The starting design is a nanobody that sits against a GIY-YIG domain-containing protein from stony corals (Scleractinia), mainly through its CDR1 and CDR2 loops. None of these binders has been made or tested; all structures and outcomes are computed.

Target: MVSNICTRLLKKEWRLYELDRVPHLEGIYIIGITGRDKSDSYEETNVLYVGRTNDVHRRLGEHTRQNLKIDEFVKNQFEKNKGRDLRVKWIEEKNDDHTEKEYIDCIAKKLGYSPEYNIRR

Starting binder: QVQLVETGGGLVQPGGSLRLSCTASGFSNGFRHFTWYRQAPGKQRELVAVIGPFGNQANYTDSVRGRFTISRDNTKNMVYLQMNSLKPEDTAVYYCNVRGSDSWGQGTQVTVSS

Computed backbone of the complex, before any changes:
Amino acid sequence: MVSNICTRLLKKEWRLYELDRVPHLEGIYIIGITGRDKSDSYEETNVLYVGRTNDVHRRLGEHTRQNLKIDEFVKNQFEKNKGRDLRVKWIEEKNDDHTEKEYIDCIAKKLGYSPEYNIRR
Amino acid sequence: QVQLVETGGGLVQPGGSLRLSCTASGFSNGFRHFTWYRQAPGKQRELVAVIGPFGNQANYTDSVRGRFTISRDNTKNMVYLQMNSLKPEDTAVYYCNVRGSDSWGQGTQVTVSS
């Protein structure tokens, strides 16, 4: 059985990338992008990036203005369509036994693909 | 809604090559995983290859790894399957699809025979 450390995070509902609704907490977050049918009858949200931080609110804000590959993608989505296809979710976690890499590996194993922007930093 | 059209199949000798194409439409954007499947007579449809939304992550079933290459061109809404070193057991109707869709195209026949 693959590790289940990321299960709680993966089961969280996706939320719009809206900074004013993101709490200041220490934890693990993921950024996703939703692919949609033209009729909006089906959506698929693909995980793009996994991060660990002492402040999820601050870090998600930094992704809108800094220069990592994920940041360039996030900025482009805000410029193009006000970020309507971006998604985020997170869990609070302090004093953890697990690193960011362990979360990335857990998520990649469960999804069958690696988050694109953890490969292309 | 989602529409998929496969082309590029044909008859080839063992060791030959074919390049399959899939035209995909019906999406607001192309952030979707695309797949190639194949179905031989009397068998269940089986996964052949998967490609992620950005075209640089791909996975393959073991029997084709190293011989087949999936790729995509998001500017043309095209997905491809390059098939090299073809074997008689690759004979099947090949279908492309998109994760989560229950819509299927007609497929394209690949026959590998002397």

Numbering is sequential along each chain, with no antibody scheme, and residues are the binder's unless marked as the target's. In CDR1, G26, S28 and N29 hydrogen-bond along target residues 34–38, F31 rests on target I33 and F73, and R32 forms salt bridges with target D37 and E44. In CDR2, F54 lies against target L48, F73 and E116, while N56, Q57 and N59 add hydrogen bonds. In CDR3, R99 leans on target E44.

## Round 1: positions 28 and 31

Which way does predicted affinity move with S28→T/F31→L? Sharply downward. S28 pairs backbones with target R36, and F31 covers target I33 and F73. The variant has no reliable pose, so lost aromatic packing is only one possible cause.

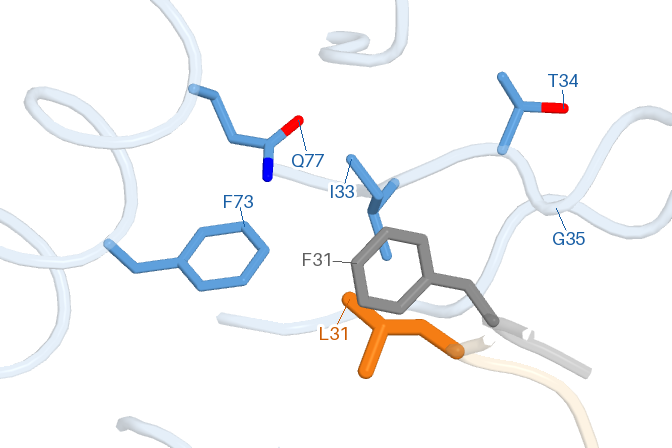
F31→L near target I33 and F73, with the old side chain gray, the new one orange and target residues blue. The close-ups each come from a single predicted structure, whose polar contacts are dashed; the text counts only contacts that most of the models share.

## Round 2: positions 27 and 32

Is F27→Y/R32→Q a help, a hindrance, or neither for predicted binding? A hindrance. F27 only grazes the target, but neutral glutamine cannot keep R32's salt bridges to target D37 and E44. That may matter, although the new contacts are uncertain.

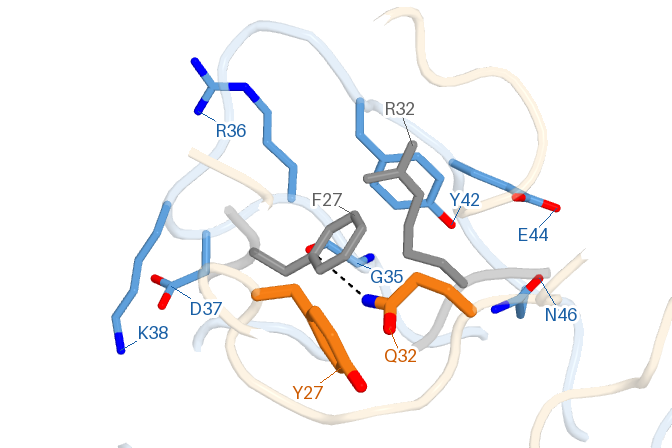
F27→Y/R32→Q near target R36, D37 and E44.

## Round 3: positions 31 and 59

Would F31→Y/N59→L be expected to bind less well than the working design, still the starting one? Yes, less well. No clear pose emerges. Tyrosine may bring an unwelcome hydroxyl to nonpolar target I33 and F73, and leucine's side chain cannot replace N59's hydrogen bond to target G112.

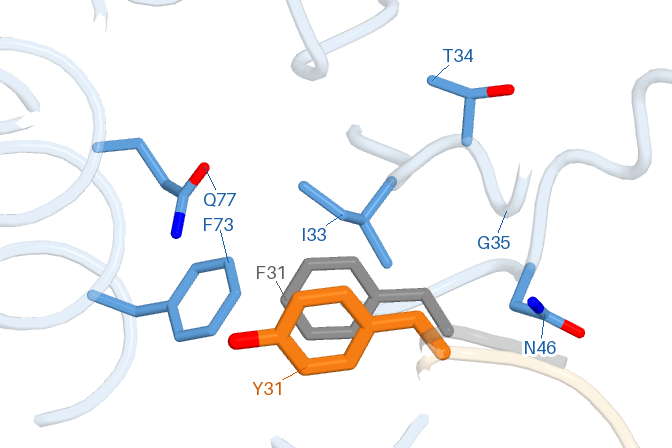
F31→Y near target I33 and F73.

## Round 4: positions 31 and 54

Where does F31→Q/F54→M take modelled affinity? Downward. Both rings that meet target F73 give way to flexible chains, one polar. Poorer hydrophobic cover is plausible, but the variant cannot be placed with confidence.

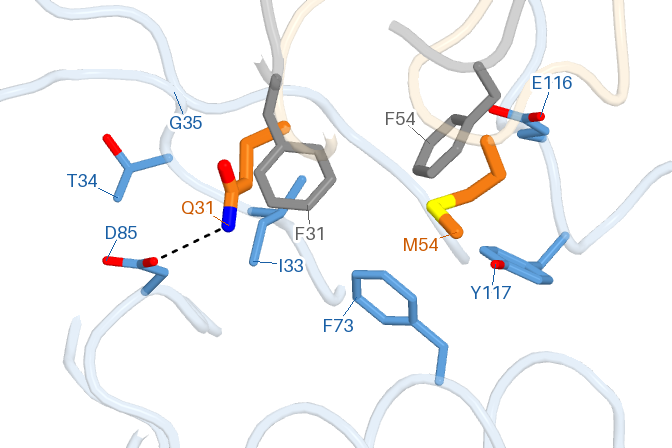
F31→Q/F54→M near target I33, F73 and E116.

## Round 5: positions 29 and 99

What is your verdict on N29→K/R99→D for predicted binding? A large hindrance, with no dependable pose. Lysine may be too long to copy N29's hydrogen bonds to target T34 and D85, and aspartate may repel target E44, where R99 rests.

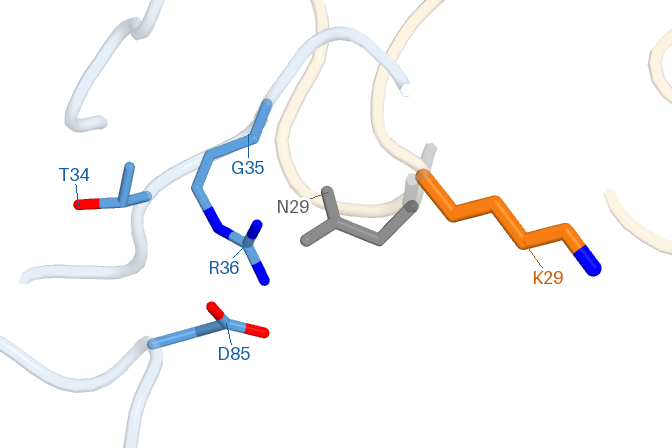
N29→K, laid onto the earlier design's pose, near target T34 and D85.

## Round 6: positions 27 and 31

Is F27→Q/F31→M predicted to bind less well than the working design? Yes, far less well, and its placement is unresolved. Methionine may cover target I33 and F73 poorly, or F27, though hardly in contact, may support the loop's shape.

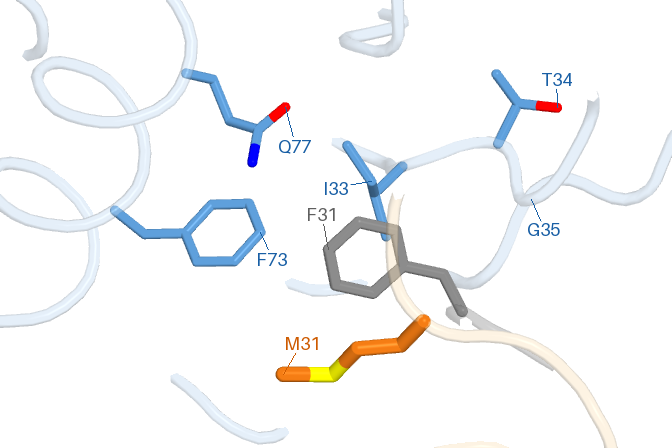
F31→M near target I33 and F73.

## Round 7: positions 56 and 57

Which direction does computed affinity move with N56→L/Q57→Y? Upward. Side-chain hydrogen bonds to target E116 and S114 give way to packing: L56 on target E116, and Y57 across target Y113, S114, E116 and I119. Y57 also hydrogen-bonds to target G112, and the backbone of residues 54–57 to target E116. This snugger fit seems to outweigh lost CDR1 contacts with target E44. Both replacements enter the working design.

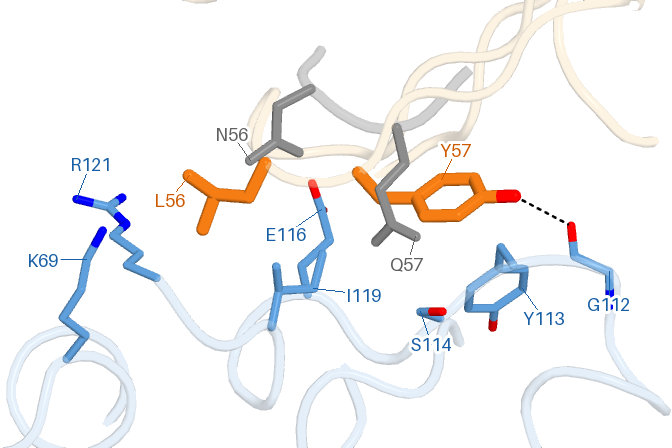
N56→L/Q57→Y near target Y113, E116 and I119.

## Round 8: positions 56 and 57

Does L56→Y/Y57→N help predicted binding, hinder it, or neither? It hinders greatly. No trustworthy pose shows why, but a bulky ring at 56 could disturb the loop around target E116, while asparagine offers target Y113 and I119 less surface.

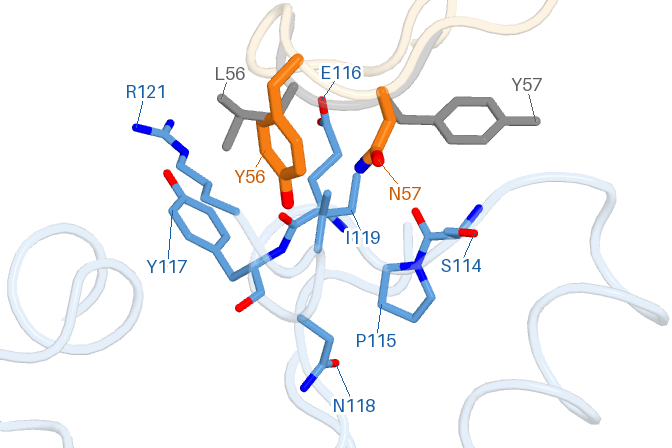
L56→Y/Y57→N, laid onto the earlier design's pose, near target E116 and I119.

## Round 9: positions 32 and 52

Should we expect R32→Y/G52→R to bind less well than the working design? Yes, much less well. Tyrosine forfeits the salt bridge to target D37, and arginine may not fit where G52 skims target E116. The pose is too uncertain to tell.

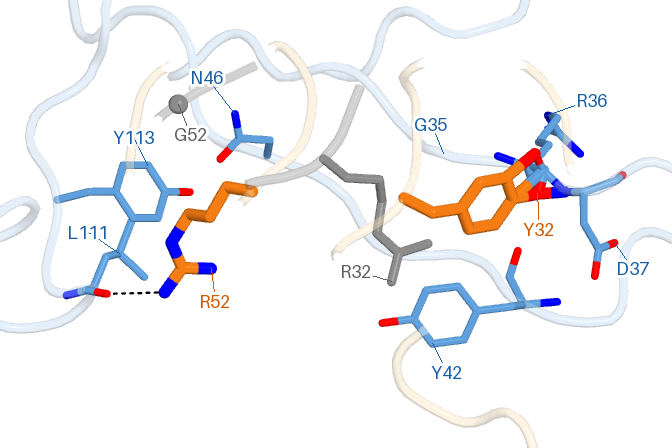
R32→Y/G52→R near target D37, Y42 and Y113.

## Round 10: positions 29 and 54

How does predicted affinity shift with N29→Q/F54→Y? Steeply downward, leaving no convincing pose. A longer amide may misalign the hydrogen bonds to target T34 and D85, and tyrosine may bury its hydroxyl among target I33, L48 and F73.

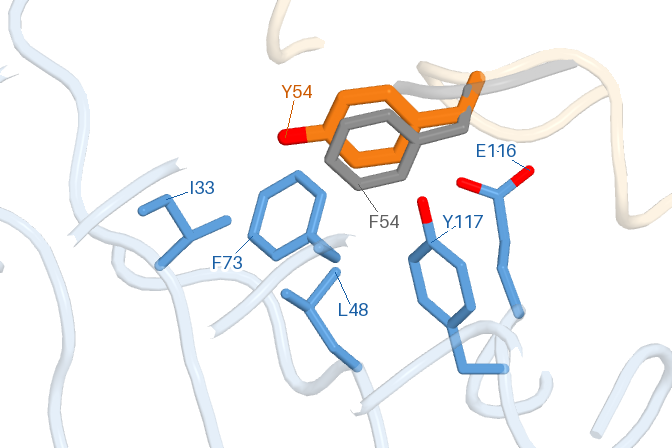
F54→Y near target I33, L48 and F73.

## Round 11: positions 56 and 57

Would you call L56→M/Y57→M a help or a hindrance to modelled binding? A hindrance. Both backbones still bond to target E116, and M56 reaches target R120. However, M57 loses target G112, S114 and I119, and F54 slips off target I33, which may outweigh that gain.

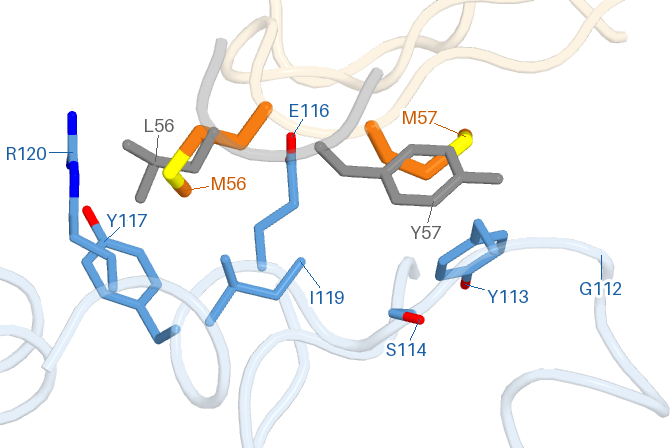
L56→M/Y57→M near target Y113, E116 and R120.

## Round 12: positions 33 and 54

Is H33→P/F54→L expected to bind less well than the working design? No, better. Proline drops histidine's hydrogen bond to target N46 but stays against target Y113, now joined by P53. Leucine keeps target L48, E116 and Y117 while releasing target I33 and F73. These contacts, mostly losses, do not explain the gain; perhaps proline steadies the loop. Both replacements carry forward.

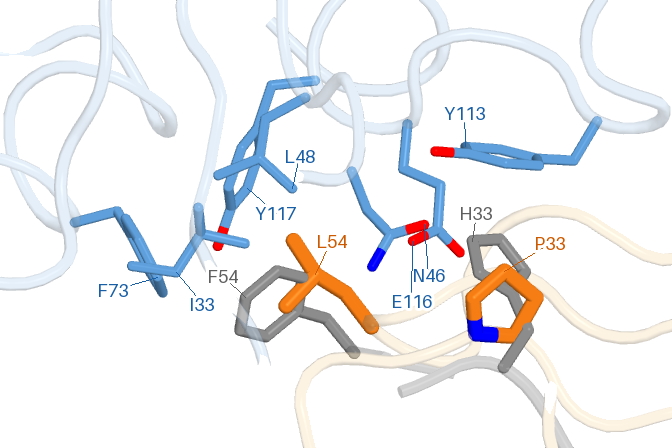
H33→P/F54→L near target N46, L48 and Y113.

## Round 13: positions 26 and 99

Which way does G26→R/R99→V send computed affinity? Downward. R26 pairs backbones with target K38, which G26 by now only brushes. But short valine loses R99's packing on target E44 and Y113 and its hydrogen bond to target L111, probably the greater cost.

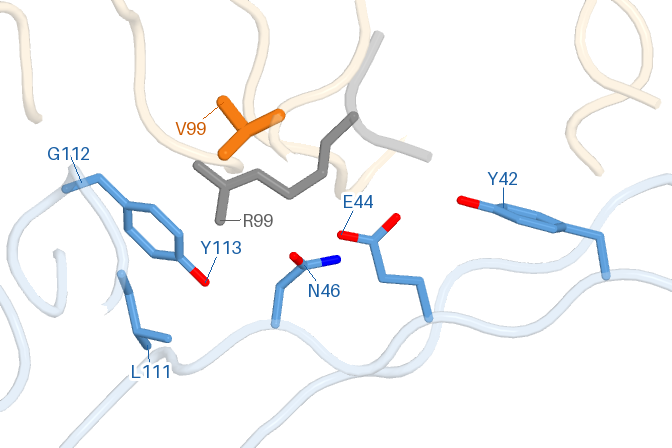
R99→V near target E44, L111 and Y113.

## Round 14: positions 55 and 99

For predicted binding, is G55→K/R99→Y a help, a hindrance, or neither? A severe hindrance. K55 keeps the backbone bond to target E116, and Y99 still meets target E44 and Y113 but loses the bond to target L111. R32, P53 and L54 also shed packing, suggesting a wider shift in fit.

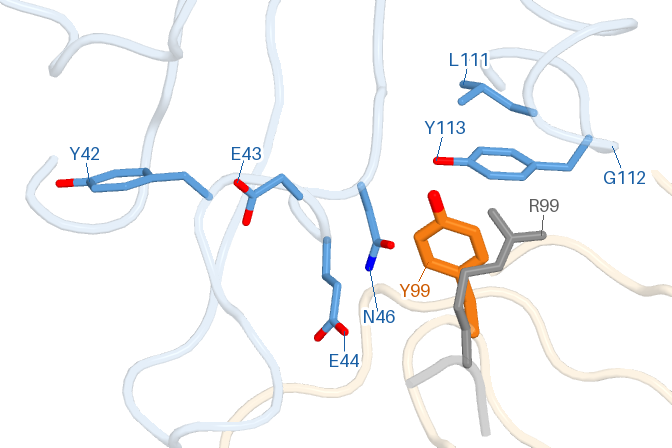
R99→Y near target E44, L111 and Y113.

## Round 15: positions 54 and 100

Is L54→Y/G100→K predicted to bind less well than the working design? Yes, by far. Y54 gains target I33 and F73 but no longer packs against target E116 and Y117. F31 meanwhile loses target I33 and F73, as though the rings compete. K100 finds no lasting partner, where G100 grazes target Y42.

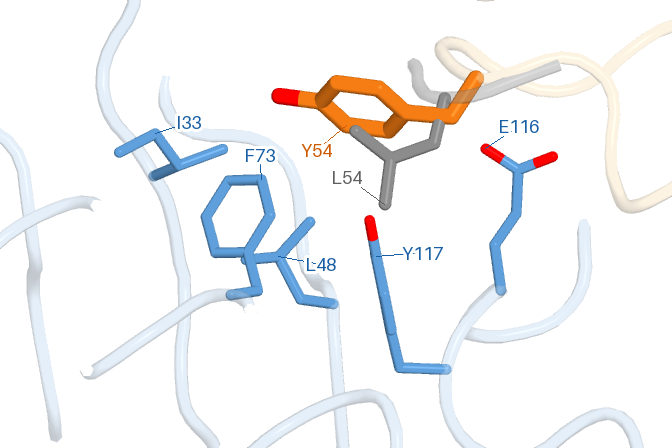
L54→Y near target I33, L48 and F73.

## Round 16: positions 32 and 57

Where does modelled affinity go with R32→F/Y57→G? Upward. F32 gives up the salt bridge to target D37 and spreads over target G35, R36, Y42 and E44, while N29 and F31 gain hydrogen bonds to the neighbouring target backbone. G57 loses tyrosine's packing but keeps its backbone bond to target E116. Closer CDR1 pairing may outweigh the packing lost at 57 and 99. Both replacements are kept.

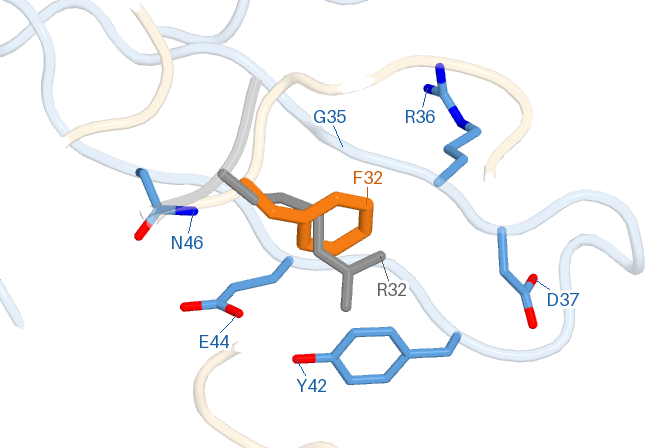
R32→F near target G35, R36, Y42 and E44.

## The resulting design

The best design overall carries R32→F/H33→P/F54→L/N56→L/Q57→G. It is predicted to bind far better than the start, with moderate confidence in its interface.

Final binder: QVQLVETGGGLVQPGGSLRLSCTASGFSNGFFPFTWYRQAPGKQRELVAVIGPLGLGANYTDSVRGRFTISRDNTKNMVYLQMNSLKPEDTAVYYCNVRGSDSWGQGTQVTVSS

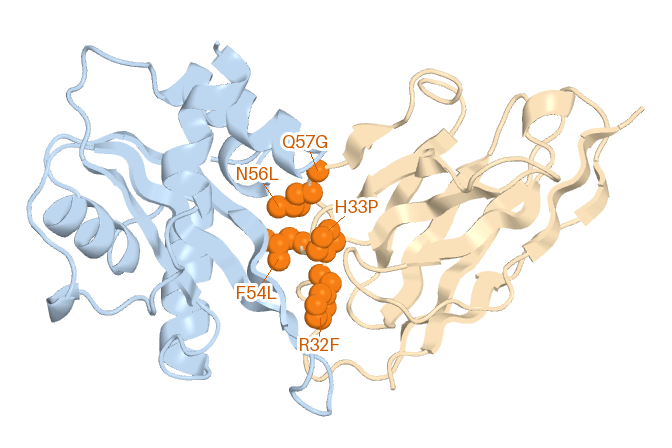
The final complex, with the target pale blue, the binder pale orange and side chains that differ from the start as orange spheres.

Every round pairs two replacements, so preferences at single positions are inferences. In CDR1, the predictions favor S28 and N29 bonding along the target backbone, phenylalanine at 31 over target I33 and F73, a nonpolar ring at 32 beside target Y42, and proline at 33 against target Y113. In CDR2, they favor leucines at 54 and 56 and glycines at 55 and 57, with the backbone holding target E116. At 99, they favor arginine, long enough to reach the backbone of target L111.

The predictions argue against replacing F31 or R99, lengthening N29, putting tyrosine at 54, or placing long, charged side chains at 52 or 55.